Editing a minibinder against a nuclear transport factor 2 family protein

The target is a nuclear transport factor 2 family protein from Bacteroidota.

Target sequence: MSNTKTNEILTHHLTAFGNNDLDEIMKDYTEESEVLTIDGAIKGLVLIRNFFAEMFATIPTGSEFEMKQLTIAGNVAHIIWASKSKIAEIPMGSDTFLFEDDKIKTHTVVAYISYK

Starting binder sequence: SIYVKVENIQMFFSGGKLTSFFVFVVIYDKDGNEIGEKLVLSKDADYEDDDDYVEIEIEVEDDYGNEVTVYIKVDKKTGEVEVEVEIEEADN

The two are predicted to dock like this:
Amino acid sequence: MSNTKTNEILTHHLTAFGNNDLDEIMKDYTEESEVLTIDGAIKGLVLIRNFFAEMFATIPTGSEFEMKQLTIAGNVAHIIWASKSKIAEIPMGSDTFLFEDDKIKTHTVVAYISYK
Amino acid sequence: SIYVKVENIQMFFSGGKLTSFFVFVVIYDKDGNEIGEKLVLSKDADYEDDDDYVEIEIEVEDDYGNEVTVYIKVDKKTGEVEVEVEIEEADN
């Protein structure tokens, strides 16, 4: 998968996240997708949708966002970011995305969340 | 001759203030083959952020050693992106 295609899918994902658009962000996943969190792996569209619903409640639209690092290597994207919302401060979050067939196959995520 | 595309640009704002951005530029030869690319984060970029525009300058070297400078101007009101390119050919 080209760096251009990976960048395109990542940008779609980040845009949907910033808009808190559950329907749109879920287009990046399939039933075979896994999200690897600090609490373990979740798999499939139902659980991943629930994960993003909770994240959107923590980081609603209009929250501050800073991209601290972005690396794209073929079918892998890696980001380091920070956010500040009315609900929480997140001084550092890190995600890695492995893409397959123009979808997110595996997504790792860790964030230090400090609730207000 | 070669041409440049801004394949992706993403900007993040808080209260109308630019917090960060990233830009992905690709250089193509006349046949459409990629001969250079660069991904630039705002922390590593040369840019100006004023009331009307965000103006970004990116330097990238193509596969032939040419220095390509890409000037990007984003209208904050319309979201419209303008791209200008300056090429410094490698010494022969």

Every structure and outcome here reflects a computed view of the interface, not a laboratory measurement.

Step 1. Do the binder edits Glu7Leu and Phe24Val affect how it binds the target?

Prediction: They seem to, and binding weakens greatly. In the starting design, binder Glu7 rests against target Thr4, and binder Phe24 covers the target's helical Asn3, Thr4 and Asn7. The variant cannot be placed reliably. Valine may be too short to replace the ring, though neither edit is tested alone.

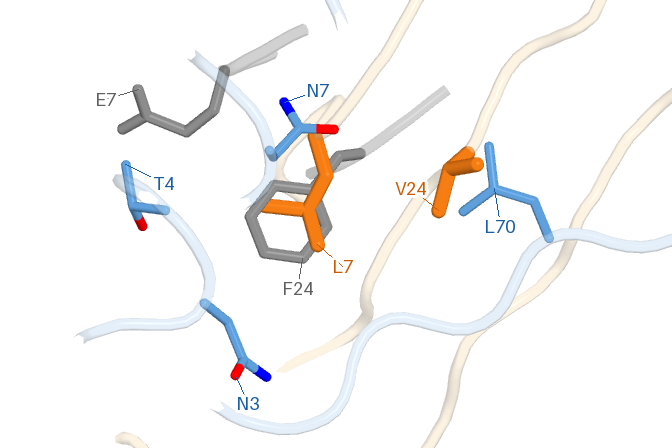
Phe24Val and Glu7Leu near target Asn3, Thr4, Asn7 and Leu70, with old side chains gray, new ones orange and target residues blue. Dashes in these pictures mark polar contacts in a single prediction; only those that persist from model to model count as bonds in the text.

Step 2. Do Glu37Arg, Leu39Trp and Leu41Ser make a better or a worse binder?

Prediction: A much worse binder. Along its third strand, Glu37 originally hydrogen-bonds to target Asn3, Leu39 meets target Leu70 and Ile72, and Leu41 lies against target Met67, Lys68 and Gln69. Reversed charge, added bulk or lost hydrophobic surface could each explain why no dependable pose emerges.

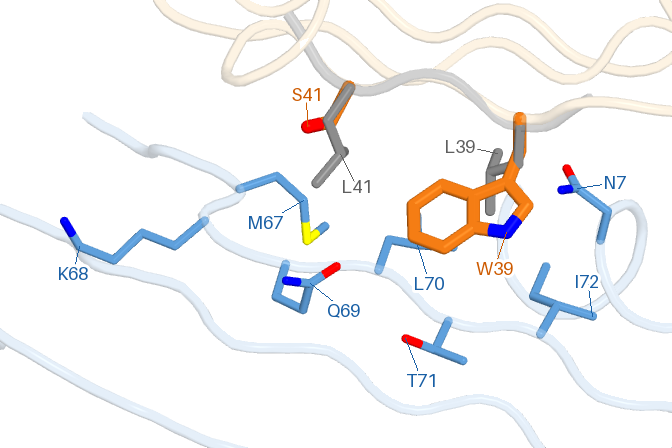
Leu39Trp and Leu41Ser, overlaid on the earlier pose, beside target Asn7 and Met67 through Ile72.

Step 3. What happens to binding when the binder carries Phe12Val and Glu37Ser?

Prediction: It probably deteriorates sharply. The binder's Phe12 sits against target Phe65 and Met67, and its Glu37 reaches target Asn3. Both replacements are shorter and may miss these partners, but the variant's placement is too uncertain to tell.

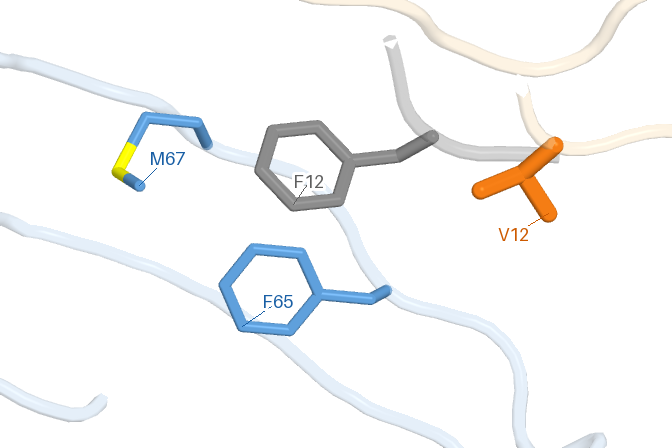
Phe12Val beside target Phe65 and Met67.

Step 4. Does the Glu7Pro, Leu41Met variant bind more tightly than the working design, still the starting sequence?

Prediction: No, less tightly. The original side chains touch target Thr4 and Met67 through Gln69, respectively, and the new contacts are unresolved. Proline lacks a backbone amide hydrogen and could distort the binder's first strand, although methionine may also contribute.

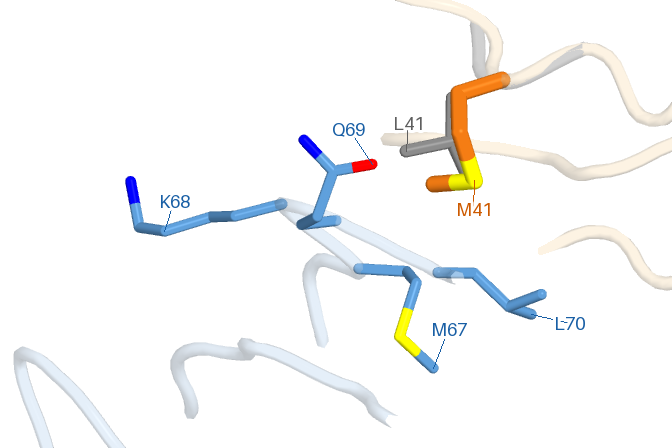
Leu41Met beside target Met67 through Leu70.

Step 5. Would the Asn8Ser, Phe12Trp variant be preferred over the working design?

Prediction: Yes, it binds far better. Binder Ser8 retains a hydrogen bond to target Asn7 but gives up asparagine's bonds to that residue's backbone and to target Thr11. Binder Trp12 keeps the contacts with target Phe65 and Met67 and extends to Leu14, while binder Ser14 gains a hydrogen bond to target Glu64. The larger ring plausibly fills this hydrophobic patch better, but the credit belongs to the pair. Both edits enter the working design.

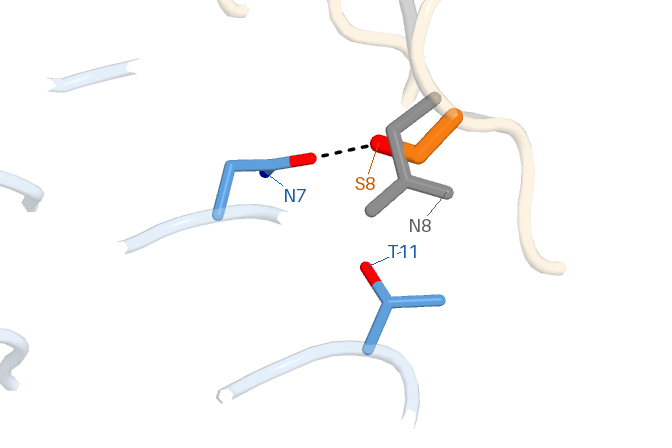
Asn8Ser beside target Asn7 and Thr11.

Step 6. What is the expected outcome of Gln10Asn, Glu34Trp and Lys43Met?

Prediction: Binding is likely much impaired. Beforehand, binder Gln10 grazes target Thr11, Leu14 and Thr15. In the binder's loops, Glu34 brushes target Thr4 and Lys43 leans on target Lys68. The variant has no trustworthy pose, and these modest contacts do not explain so large a loss.

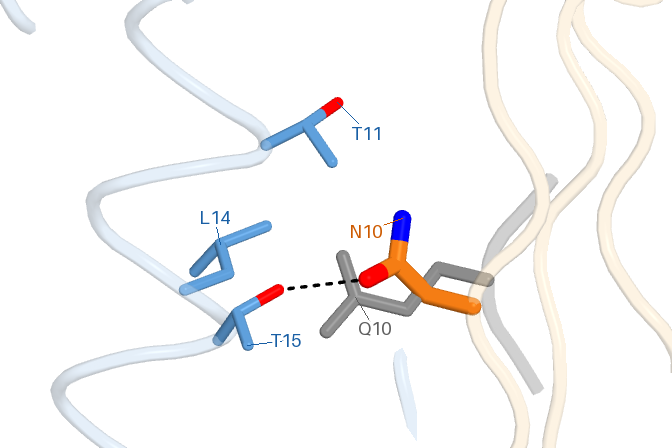
Gln10Asn beside target Thr11, Leu14 and Thr15.

Step 7. Do Ser14Ile, Phe22Tyr and Leu39Phe affect binding?

Prediction: They appear to, and binding weakens. Binder Ile14 still touches target Glu64 but has no hydroxyl to bond with it. Binder Tyr22 trades contact with target Leu14 for a hydrogen bond to Asn7, and binder Phe39 trades target Leu70 for Asn3. Binder Ser8 also gains a bond to target Thr11, yet the new polar contacts apparently fail to repay the losses.

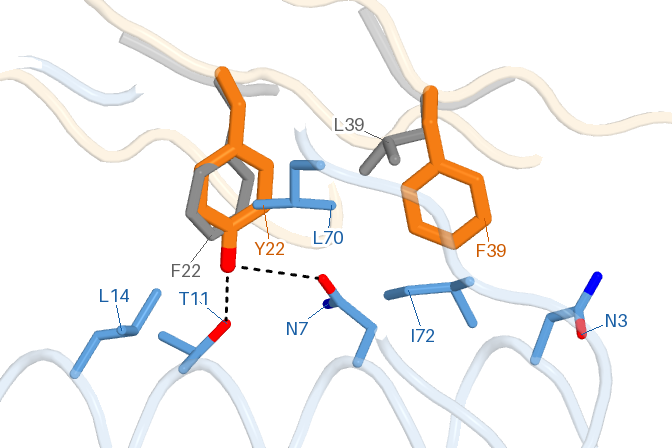
Phe22Tyr and Leu39Phe among target Asn3, Asn7, Leu14, Leu70 and Ile72.

Step 8. Does the Gln10Leu, Trp12Phe, Phe22Pro variant bind more tightly than the working design?

Prediction: No, less tightly. Binder Leu10 only skims target Leu14 and Thr15, and binder Phe12 holds none of tryptophan's contacts steadily. Binder Pro22 keeps target Leu70 but loses Leu14, and binder Ser20 stops resting on target Glu66. Since Phe12 made contact in the starting binder, proline may be disturbing the surrounding sheet.

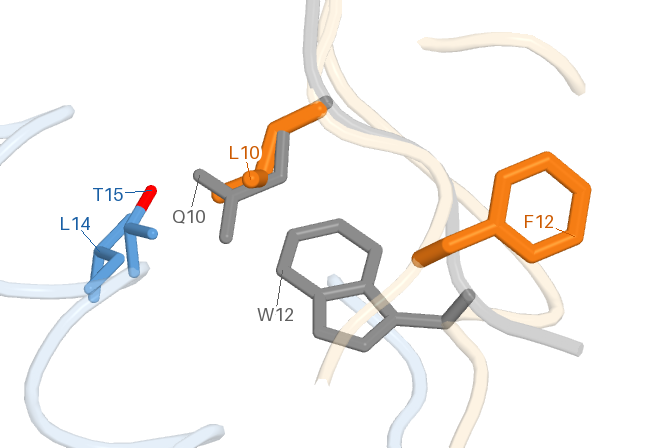
Trp12Phe and Gln10Leu near target Leu14 and Thr15, with the old binder overlaid on the new pose.

Step 9. Would the Gln10Leu, Phe13Tyr, Gly79Lys variant be preferred for engaging the target?

Prediction: Yes, it binds better. Binder Leu10 now settles against target Thr11 and Leu14, which glutamine only grazed. Binder Tyr13 gains light contact with target Ser63 through Phe65, while binder position 79 makes no steady contact before or after. A nonpolar side chain plausibly suits this helix face, but Leu10 also appears in step 8 and is never isolated. All three edits are carried forward.

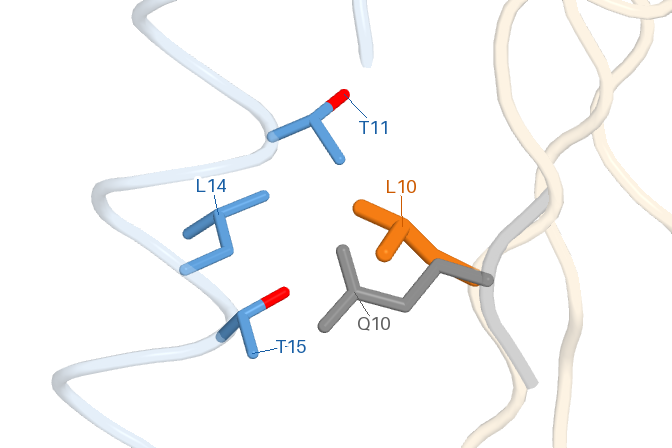
Gln10Leu beside target Thr11, Leu14 and Thr15.

Step 10. How should Phe24Gln, Glu34Asp and Leu41Met fare against the working design?

Prediction: Binding is likely impaired. Binder Gln24 replaces ring packing against target Thr4 and Asn7 with hydrogen bonds, while the shorter Asp34 loses the bond that Glu34 now makes to target Thr4. Binder Met41 adds target Leu70 to its contacts, but binder Ser8, Leu10 and Ser14 each lose an interaction. Hydrogen bonds, which compete with water, may be poor substitutes for the ring.

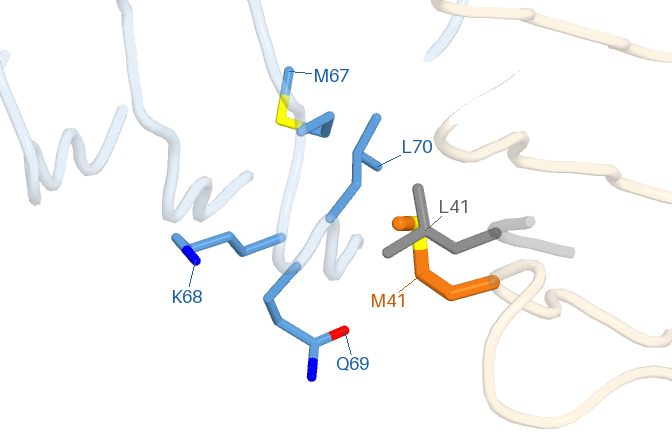
Leu41Met beside target Met67, Lys68, Gln69 and Leu70.

Step 11. Do Glu34Asp and Leu39Lys change how the binder binds?

Prediction: They seem to, and binding weakens greatly. Binder Asp34 again misses target Thr4. Binder Lys39 touches target Ile72 as leucine did, but brings a charge near a hydrophobic side chain, which may be costly. The binder also loses packing against target Thr4 and Thr11 and its hydrogen bond to Glu64. Either edit could be responsible.

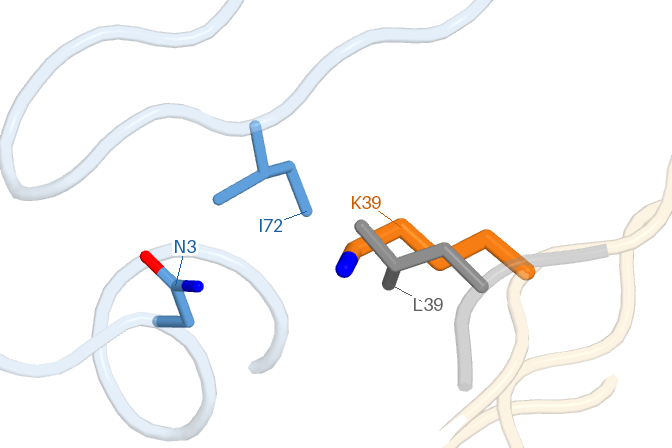
Leu39Lys near target Asn3 and Ile72.

Step 12. Does Leu41Lys alone make a better or a worse binder?

Prediction: A far worse binder. Its Leu41 lies against target Met67 and Gln69, whereas with lysine no convincing arrangement is found. The likely costs are lost hydrophobic packing and a positive charge close to target Lys68.

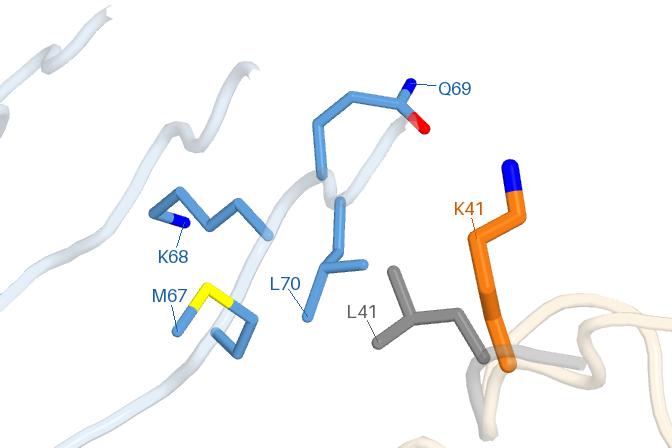
Leu41Lys, overlaid on the earlier pose, beside target Met67 through Leu70.

Step 13. What happens to binding with Glu7Arg and Ser14Asp?

Prediction: It probably deteriorates severely. The working design has Glu7 against target Thr4 and Ser14 hydrogen-bonded to target Glu64. The variant's position is uncertain. Aspartate could repel that glutamate, though the charge reversal at binder position 7 may matter too.

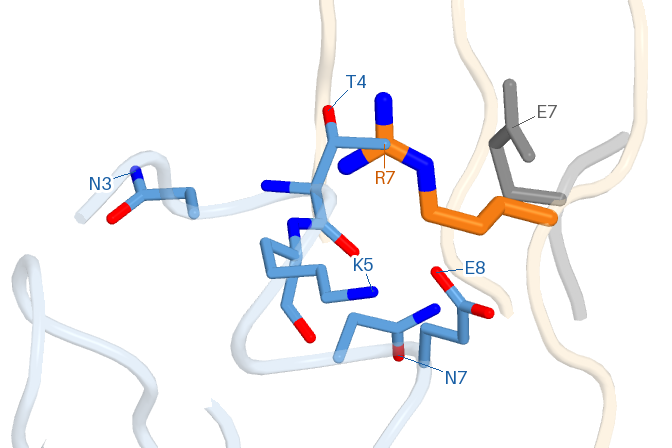
Glu7Arg, overlaid on the earlier pose, near target Asn3, Thr4, Lys5, Asn7 and Glu8.

Step 14. Does the Leu39Gln variant bind more tightly than the working design?

Prediction: Yes, more tightly. Binder Gln39 preserves leucine's packing against target Ile72 and adds a hydrogen bond to its backbone. Binder Phe22 and Glu37 gain packing with target Ile72 and Asn3, respectively, although binder Leu10 loses target Leu14. A neutral amide seems well suited here, satisfying a backbone group without lysine's charge or a ring's bulk. The edit is kept.

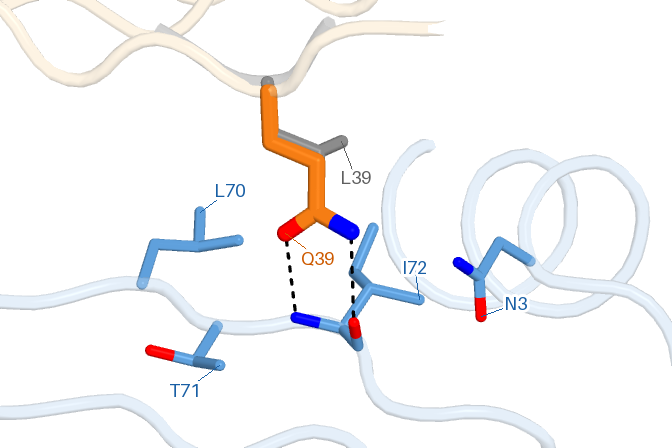
Leu39Gln near target Asn3, Leu70, Thr71 and Ile72.

Step 15. Would Ser20Arg be preferred over the working design?

Prediction: No, the working design binds far better. Ser20, on the binder's second strand, nestles against target Met67 and hydrogen-bonds to its backbone. Arginine yields no reliable complex, perhaps because it is too long for so close an approach.

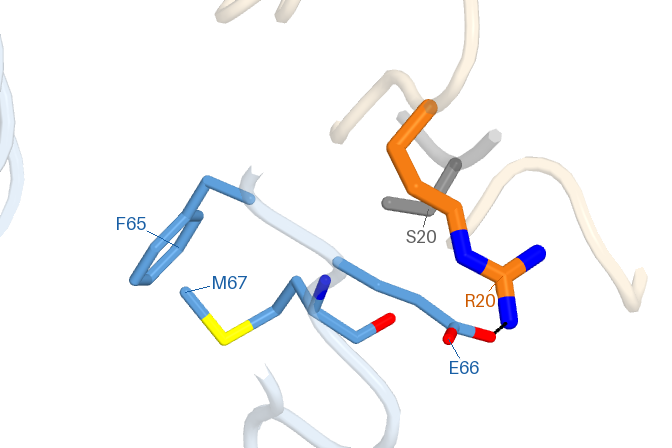
Ser20Arg beside target Phe65, Glu66 and Met67.

Step 16. What is the expected binding outcome of Ser20Leu?

Prediction: Binding is likely greatly impaired. Leucine cannot make serine's hydrogen bond to target Met67 and finds no lasting contact. The binder shifts, gaining contacts with target Leu14, Thr15 and Gly18 while losing Trp12's contact with target Met67 and the hydrogen bonds to target Glu64 and Phe65. With both a charged and a nonpolar replacement faring poorly, serine's small size and hydroxyl appear to matter.

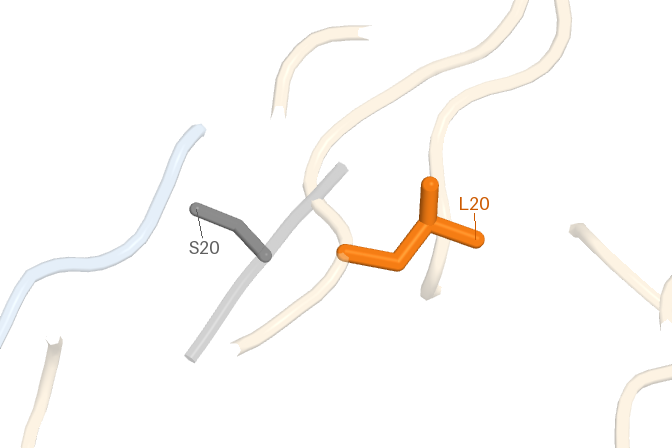
Ser20Leu, with the old binder overlaid on the new pose.

The best design overall comes from step 14 and carries Asn8Ser, Gln10Leu, Phe12Trp, Phe13Tyr, Leu39Gln and Gly79Lys. Its interface is modelled confidently, and it is predicted to bind far better than the start.

Final sequence: SIYVKVESILMWYSGGKLTSFFVFVVIYDKDGNEIGEKQVLSKDADYEDDDDYVEIEIEVEDDYGNEVTVYIKVDKKTKEVEVEVEIEEADN

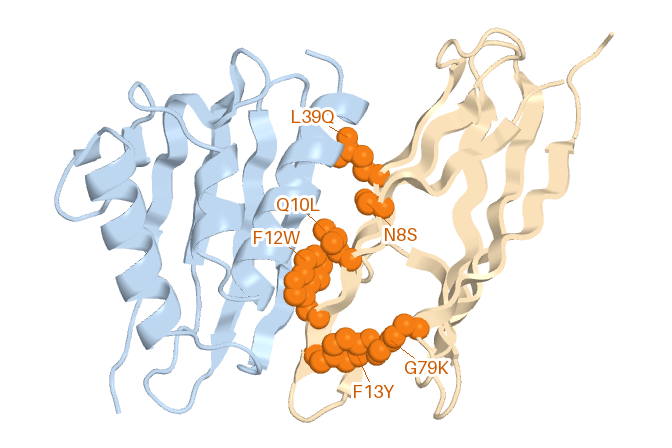
The whole final complex, with the target pale blue, the binder pale orange and side chains that differ from the start as orange spheres.

Against this target, the predictions favor hydrophobic packing bordered by hydrogen bonds. The binder supplies the packing with a large aromatic Trp12 on target Phe65 and Met67, an aromatic Phe22 on target Leu70 and Ile72, and a nonpolar Leu41 along target Met67 through Gln69. Its Leu10 and Phe24 cover the target's helix.

Along the target's strand, the predictions favor neutral binder groups that bond to backbone: Thr19 and the main chain of Tyr13 to target Phe65, a small Ser20 to target Met67, and Gln39 to target Ile72. Binder Ser8, Ser14, Glu34 and Glu37 add bonds to target Asn7, Glu64, Thr4 and Asn3, respectively.

The predictions most clearly disfavor bulk at binder position 20 and lysine at 41, each tested alone. Combined edits also suggest avoiding proline in the binder's contacting strands, smaller side chains at 12, 24 and 34, and loss of the hydroxyl at 14.